# Reshaping a minibinder against KdsC

The target is the bacterial 3-deoxy-D-manno-octulosonate 8-phosphate phosphatase KdsC.

Target sequence: MEISKRLSDKARQVKVLLLDVDGVLTDGRITYNDRGEEIKSFHVRDGLGIKLLQRCGIEVAILTSRISEALLHRCRELKIETVLQGMEPKLAAYEWLLRNRGLVDSQVAYIGDDWVDIQILKRAGLPVAVKNADKRVMAYVDYVTQLDGGQGAVREVCELILEAKGLKKKALAAFT

Starting binder: HPTLAENHDAFVDLVEAVAAAPVDPSTIRLREIPPSPGEELDEDDAIYPWRRHTVIVDGRRFSYAFVVPRDQ

Co-folded model of the target and the binder:
């Protein structure tokens, strides 16, 4: 797959991949058991993508307006060391993260799927929508994934960033 | 990695920015996040315990999960 020079240049600058959860790491369904406890399903292929970015020194962080214990179990096993939950409005938390990390917008990739993500997508250096995102989100991104949220979309973006940095072949070689 | 005190102060700043309201630091709870059953652990898990700060401000819950080194 060939990506444009412009997209590649933006992806090369990324130091942090910032992820929404519902509709991005998940398929967007909210599932409860009989005790009102939320259940989440995560795609295994996103996990490897995230670990490969981290091995290359690219941070992965979570920003969500919801709170979930299931998310913390997944983040712990993937060693995602920054998990911001209950954050609404998301833009205020995004700005805090940039200050806290000494980052500028051009160093952030953000993946979103809905209207609440638009303000961050307008700021991020690599704004991405998942394939099944709301149509109005598409106007604010540089890349739309070929896979749906919860179906490997995050893995796809991880590979985009690795490719732009010239690291994808090296990462694959460890498995061949 | 920031210290535990630095993470506490960062969390106050984060929540005050997002909630647009003052935070009483004494109401912040700190918990360790234990491994899931069957999780494979490595040496980093012993050195960098998983923790979270939580707080409730105006009926809203906020959470920040992070790692910090154990005190020496």

Every structure and binding outcome here comes from computational prediction, not from measurement.

## Helix 1, strand 3 and the long loop

The starting binder is the incumbent, and the first variant changes it by D13F, L14Y and F62S. In helix 1, D13 hydrogen-bonds and packs with the target's W96 and forms a salt bridge with its R99, while L14 rests on target M87, A93 and W96. F62, in strand 3, lies against target G86 and M87.

Predicted binding moves sharply downward, and no reliable bound structure emerges. The changes remove a salt bridge, enlarge one packed side chain and shrink another, so any could be responsible.

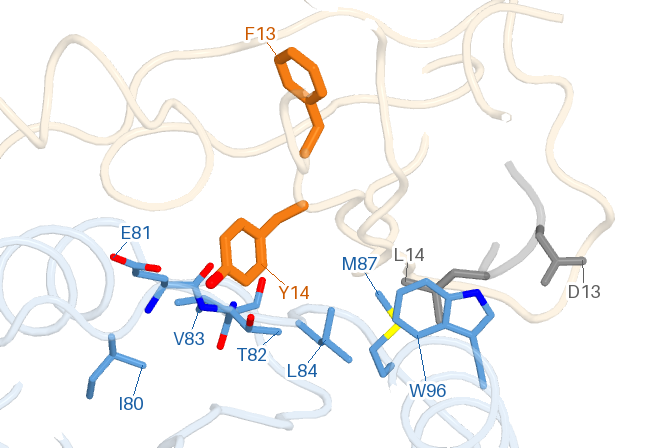
L14Y and D13F, overlaid on the incumbent's pose near target L84, M87 and W96, with old side chains in gray, new ones in orange and target residues in blue. Only one of the repeated predictions is pictured each time, with dashes for its possible hydrogen bonds; a bond that most other predictions lack is treated as absent in the text.

Next is V18E alone. The helix 1 valine nestles against the target's M87, E88, A92 and A93.

This variant is predicted to bind far less tightly than the incumbent, and it cannot be placed with confidence. A carboxylate probably pays heavily to shed water in a largely nonpolar pocket, especially beside the target's acidic E88.

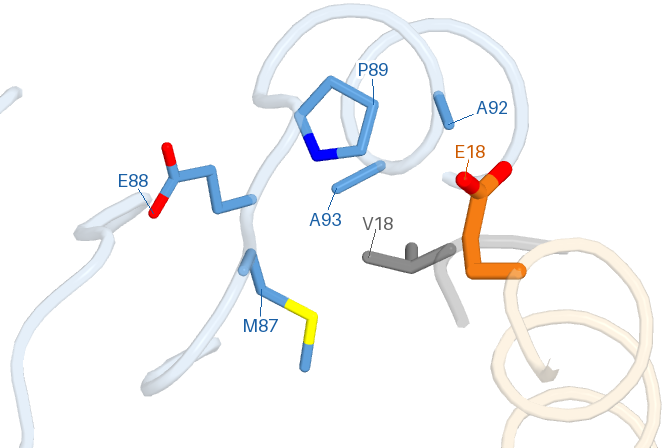
V18E, overlaid on the incumbent's pose beside target M87, E88, A92 and A93.

E39K, L41G and D42E all fall in the binder's long loop. E39 packs and pairs charges with the target's R76, L41 grazes that arginine, and D42 forms a salt bridge with target K79.

Should the binder carry these changes, its affinity is expected to hold steady, so the incumbent stays. None of the new residues keeps a stable contact, and the binder's D45 loses its bridge to target K79, although I33 gains a backbone hydrogen bond to target R76. These loop salt bridges appear dispensable, perhaps because water competes well for them.

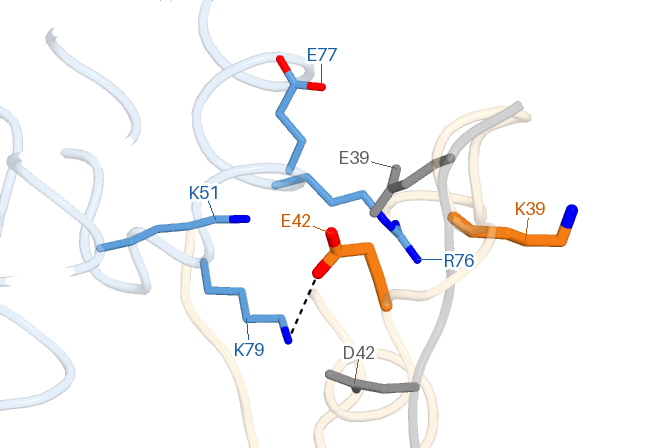
E39K and D42E near target R76, E77 and K79.

Another variant combines L14R, F62L and A65T. L14 and F62 both touch the target's M87, while A65 in strand 3 packs on target V83 and pairs with it backbone to backbone.

The predicted direction for binding is steeply down, with no convincing complex. Putting arginine into a hydrophobic patch is a plausible cause, though the two strand changes may contribute.

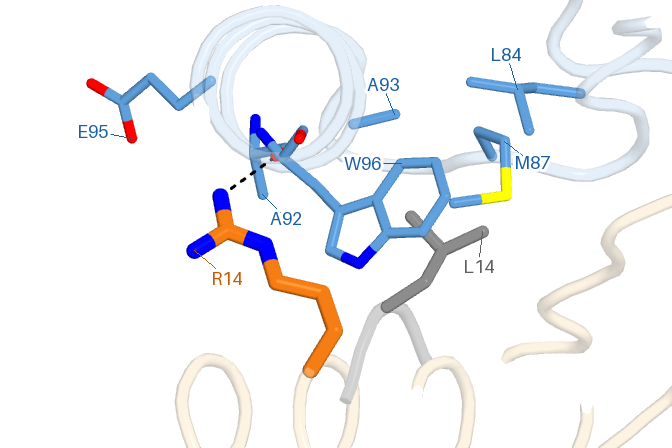
L14R beside target L84, M87, A93 and W96.

## Strands 1 and 2 near the target's E69

R52M changes a strand 2 arginine that forms a salt bridge with the target's E69 and leans on its L72.

The R52M variant is predicted to bind more tightly and becomes the incumbent. Methionine keeps the packing on L72, while the binder's R31 takes over the bridge to E69 and its S63 gains a hydrogen bond to target Q85. The binder's A10 stops packing on target W96. Position 52 apparently needs no positive charge, and removing it may free a neighboring arginine to pair with E69.

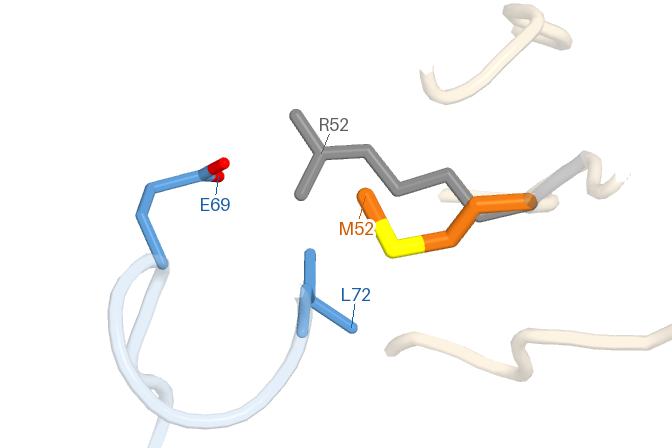
R52M beside target E69 and L72.

R31E, L41A and D42S come next. R31, in strand 1, now pairs with the target's E69, while L41 brushes target R76 and D42 pairs with target K79.

With these changes, modelled affinity stays about level, and they are not kept. No new residue holds a lasting contact, and the binder's I33, E39 and D45 also lose interactions. Tolerance of a charge reversal suggests that even the bridge to E69 is optional.

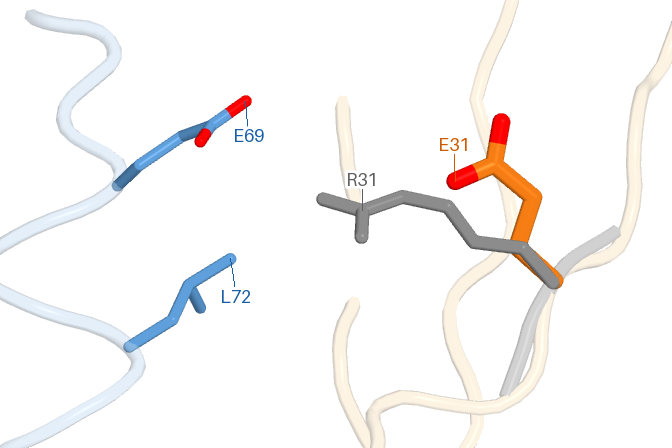
R31E near target E69 and L72.

## Helix 1 and strand 3 near the target's M87

The following variant carries V18I, R31S and S36A. V18 sits in the pocket by the target's M87, R31 bridges to target E69, and S36 in the loop hydrogen-bonds to target H73.

Here the computed trend in binding is downward. I18 keeps target M87 and A93 but loses E88 and A92. S31 has no stable partner, A36 only skims target H73, and A10 regains packing on target W96. Since losing the R31 bridge was tolerated before, a poorer fit at 18 or the missing hydrogen bond at 36 seems likelier to blame.

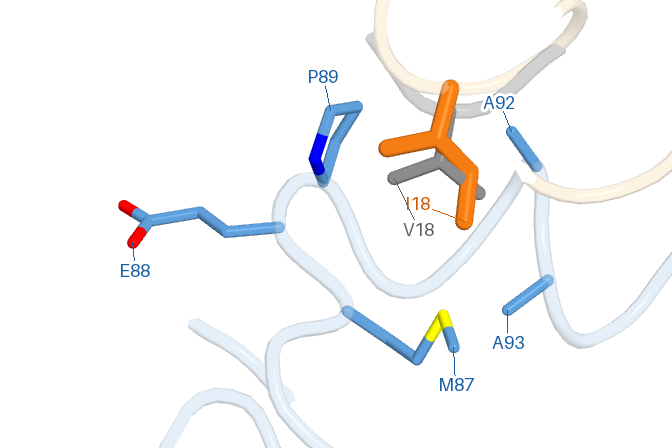
V18I beside target M87, E88, A92 and A93.

L14P, Y64F and A65P alter both helix and strand. L14 contacts the target's M87, A93 and W96, Y64 lies on target L84 and W96, and A65 pairs with the backbone of target V83.

This variant is expected to bind much less tightly than the incumbent, and its placement is unreliable. Proline lacks a backbone NH, so it could disrupt both helix 1 and the strand pairing. The effect of Y64F cannot be separated out.

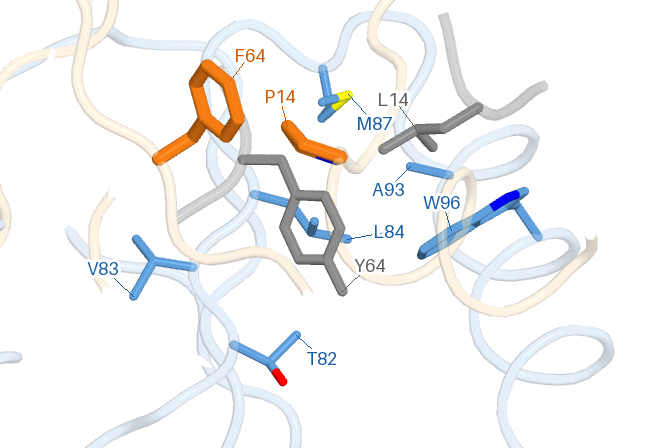
L14P and Y64F, overlaid on the incumbent's pose near target V83, L84, M87 and W96.

F66K changes a strand 3 residue that only lightly touches the target's E81.

If the binder carries F66K, its predicted affinity falls. The lysine hydrogen-bonds to target T82 but sits close to the positive charge of target R101. In helix 1, A10 trades its backbone hydrogen bond to target W96 for packing, and L14 reaches target L84. Repulsion may outweigh the new contacts, or the phenylalanine may help support the binder's fold.

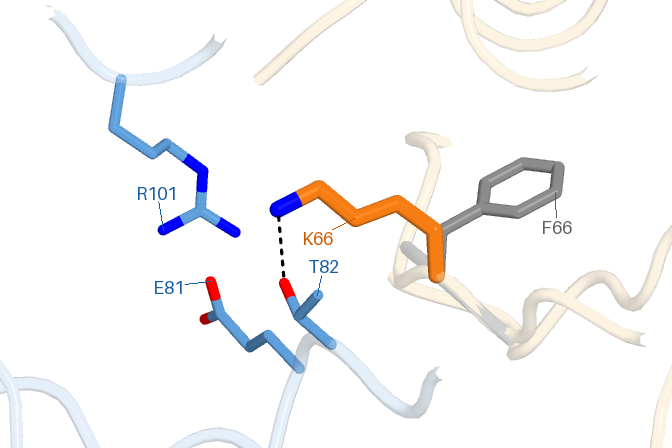
F66K near target E81, T82 and R101.

A10V, L14M and V18L run along one face of helix 1. A10 makes a backbone hydrogen bond to the target's W96, and L14 and V18 cover the patch around target M87 and A93.

Predicted binding heads strongly downward. V10 packs on target W96 and D13 gains a hydrogen bond to it, but M14 loses target A93 and L18 loses target E88. The binder's E39, F62 and Y64 also give up packing contacts. All the replacements are hydrophobic, so shape probably matters: together they may prop the helix out of its close fit.

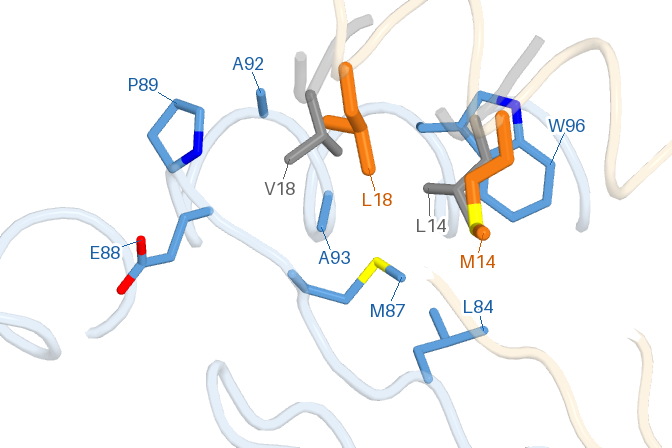
V18L and L14M beside target M87, A92, A93 and W96.

## Helix 2, strand 2 and the rim

D45R reverses the charge of a helix 2 residue that forms a salt bridge with the target's K79.

The D45R variant is modelled to bind about as tightly as the incumbent, which stays. The arginine packs along K79, and the binder's S36 gains a hydrogen bond to the backbone of target H73. I33 and F62 slip off target L72 and G86, respectively. Charge pairing here again seems to count for little.

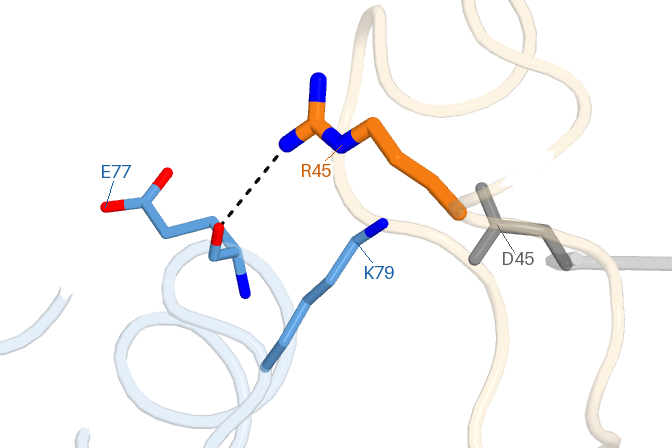
D45R near target E77 and K79, with the old binder overlaid on the new pose.

Next come H1R, A46L and W50H. The terminal H1 is only just in touch with the target's E81, and A46 in helix 2 has no stable target contact. W50 in strand 2 spreads over target L72, C75, R76 and V83.

Should the binder take all three, its computed affinity rises, making this the incumbent. R1 forms a salt bridge with target E81, H50 packs on target R76 and K79, and L46 still has no partner. I33 gains packing on target R76, and F66 pairs with the backbone of target E81. A smaller, more polar ring may suit this charged surface, but no change is isolated.

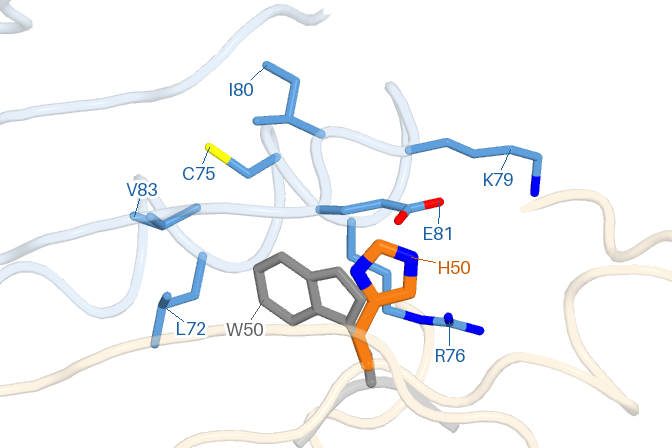
W50H among target L72, C75, R76, K79 and V83.

D9A changes a helix 1 residue with no lasting target contact.

The prediction shows essentially no movement in binding, and D9 is retained. Alanine also makes no stable contact, as expected for a position off the interface. The backbone pairing of F66 with target E81 disappears at no evident cost.

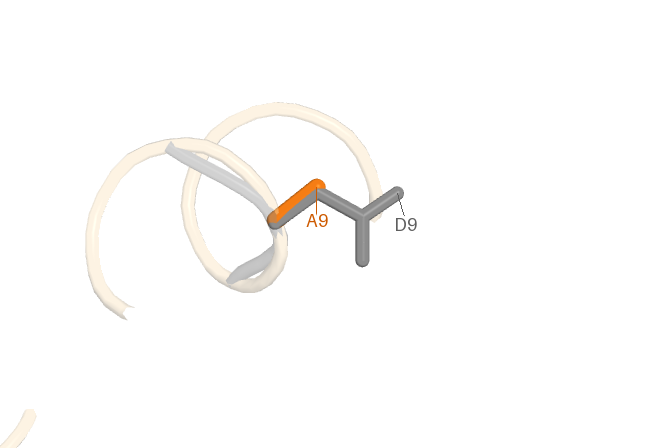
D9A, with no target residue close enough to be drawn.

P49A, M52E and R61E lie in strands 2 and 3. P49 has no stable target contact, M52 rests on the target's L72, and R61 rests on its I67.

This variant is predicted to bind more tightly and replaces the incumbent. A49 remains without a partner, while E52 and E61 pack on the same target residues as their predecessors. The S63 side-chain hydrogen bond to target Q85 and the F66 backbone pairing are lost. The contacts do not explain the gain, though removing a proline might steady strand 2.

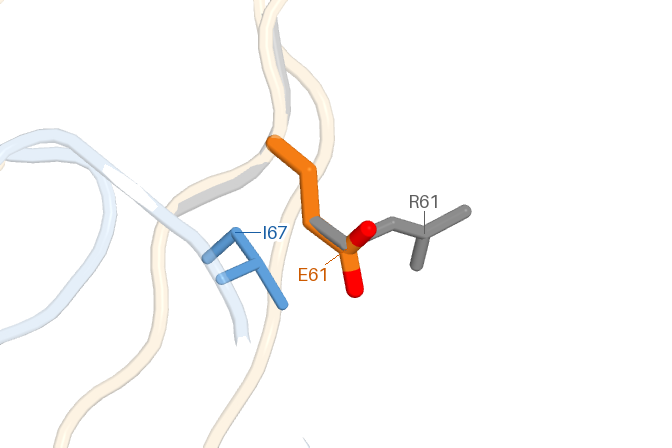
R61E beside target I67.

## Strand 1 and the central contacts

R31Y, R60G and A65D change strands 1 and 3. R31 pairs with the target's E69, R60 hydrogen-bonds to the backbone of target E88, and A65 sits against target V83.

With this set, expected affinity drops steeply and no dependable complex forms, so the incumbent stays. Aspartate is a poor match for valine and glycine can loosen a strand, but the tyrosine may also contribute.

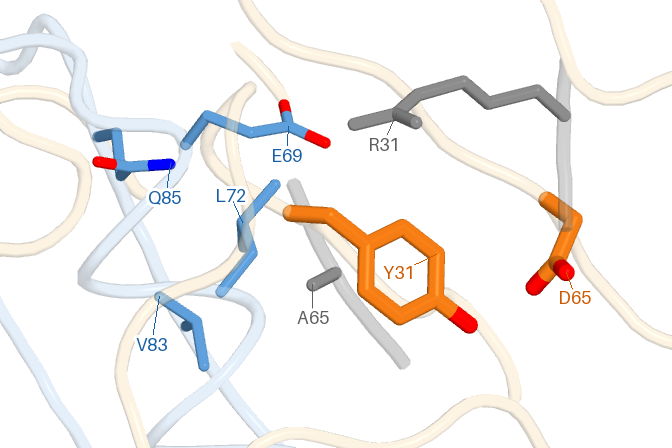
A65D and R31Y, overlaid on the incumbent's pose near target E69, L72, V83 and Q85.

Another variant combines A17H, R31Y and D42S. A17 in helix 1 lies just within reach of the target's A92 and R99, while R31 and D42 bridge to target E69 and K79.

Predicted binding turns sharply downward, again without a trustworthy placement, and the changes are dropped. D42S was tolerated earlier, so suspicion falls on histidine crowding the helix contact or on R31Y, which both of these last two variants share.

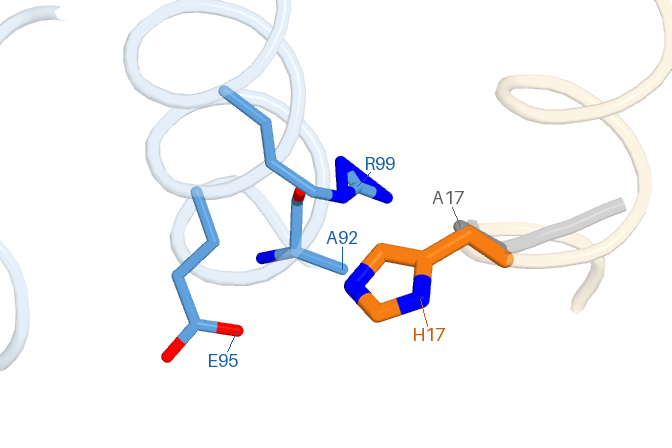
A17H near target A92, E95 and R99.

## What the target wants

The best design is the incumbent carrying H1R, A46L, P49A, W50H, R52E and R61E. It is predicted to bind far better than the starting binder, with a confidently modelled interface.

Final binder: RPTLAENHDAFVDLVEAVAAAPVDPSTIRLREIPPSPGEELDEDDLIYAHREHTVIVDGREFSYAFVVPRDQ

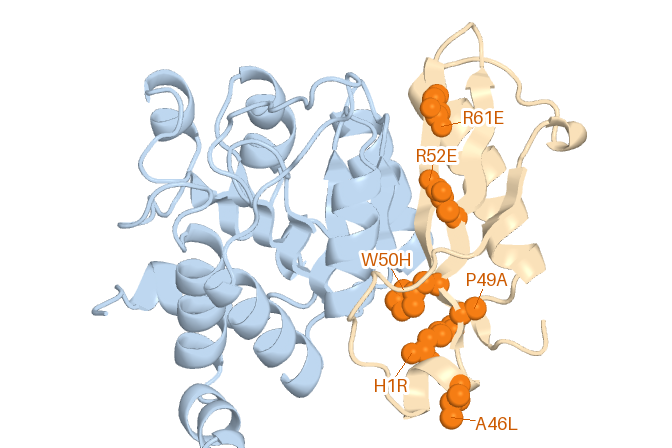
The whole final complex, with the target in pale blue, the binder in pale orange and side chains that differ from the start as orange spheres.

The predictions favor a close hydrophobic fit on the target's M87, A92, A93 and W96, supplied by the binder's L14 and V18, with small alanines at 10 and 17. They also favor keeping strand 3 intact: F62 and Y64 cover target M87, L84 and W96, while S63 and a small A65 pair with the backbone of target Q85 and V83. Most of these positions were changed only in groups, so the evidence is clearest for V18.

At the rim, the favored design has R1 by target E81, H50 by target R76 and K79, and long side chains at 52 and 61 that lie on target L72 and I67 without needing a positive charge. The salt bridges from binder positions 31, 39, 42 and 45 appear optional.

The predictions argue against charge or extra bulk on the packed face of helix 1, proline in that helix or the pairing strand, lysine at 66 near target R101 and, less certainly, tyrosine at 31.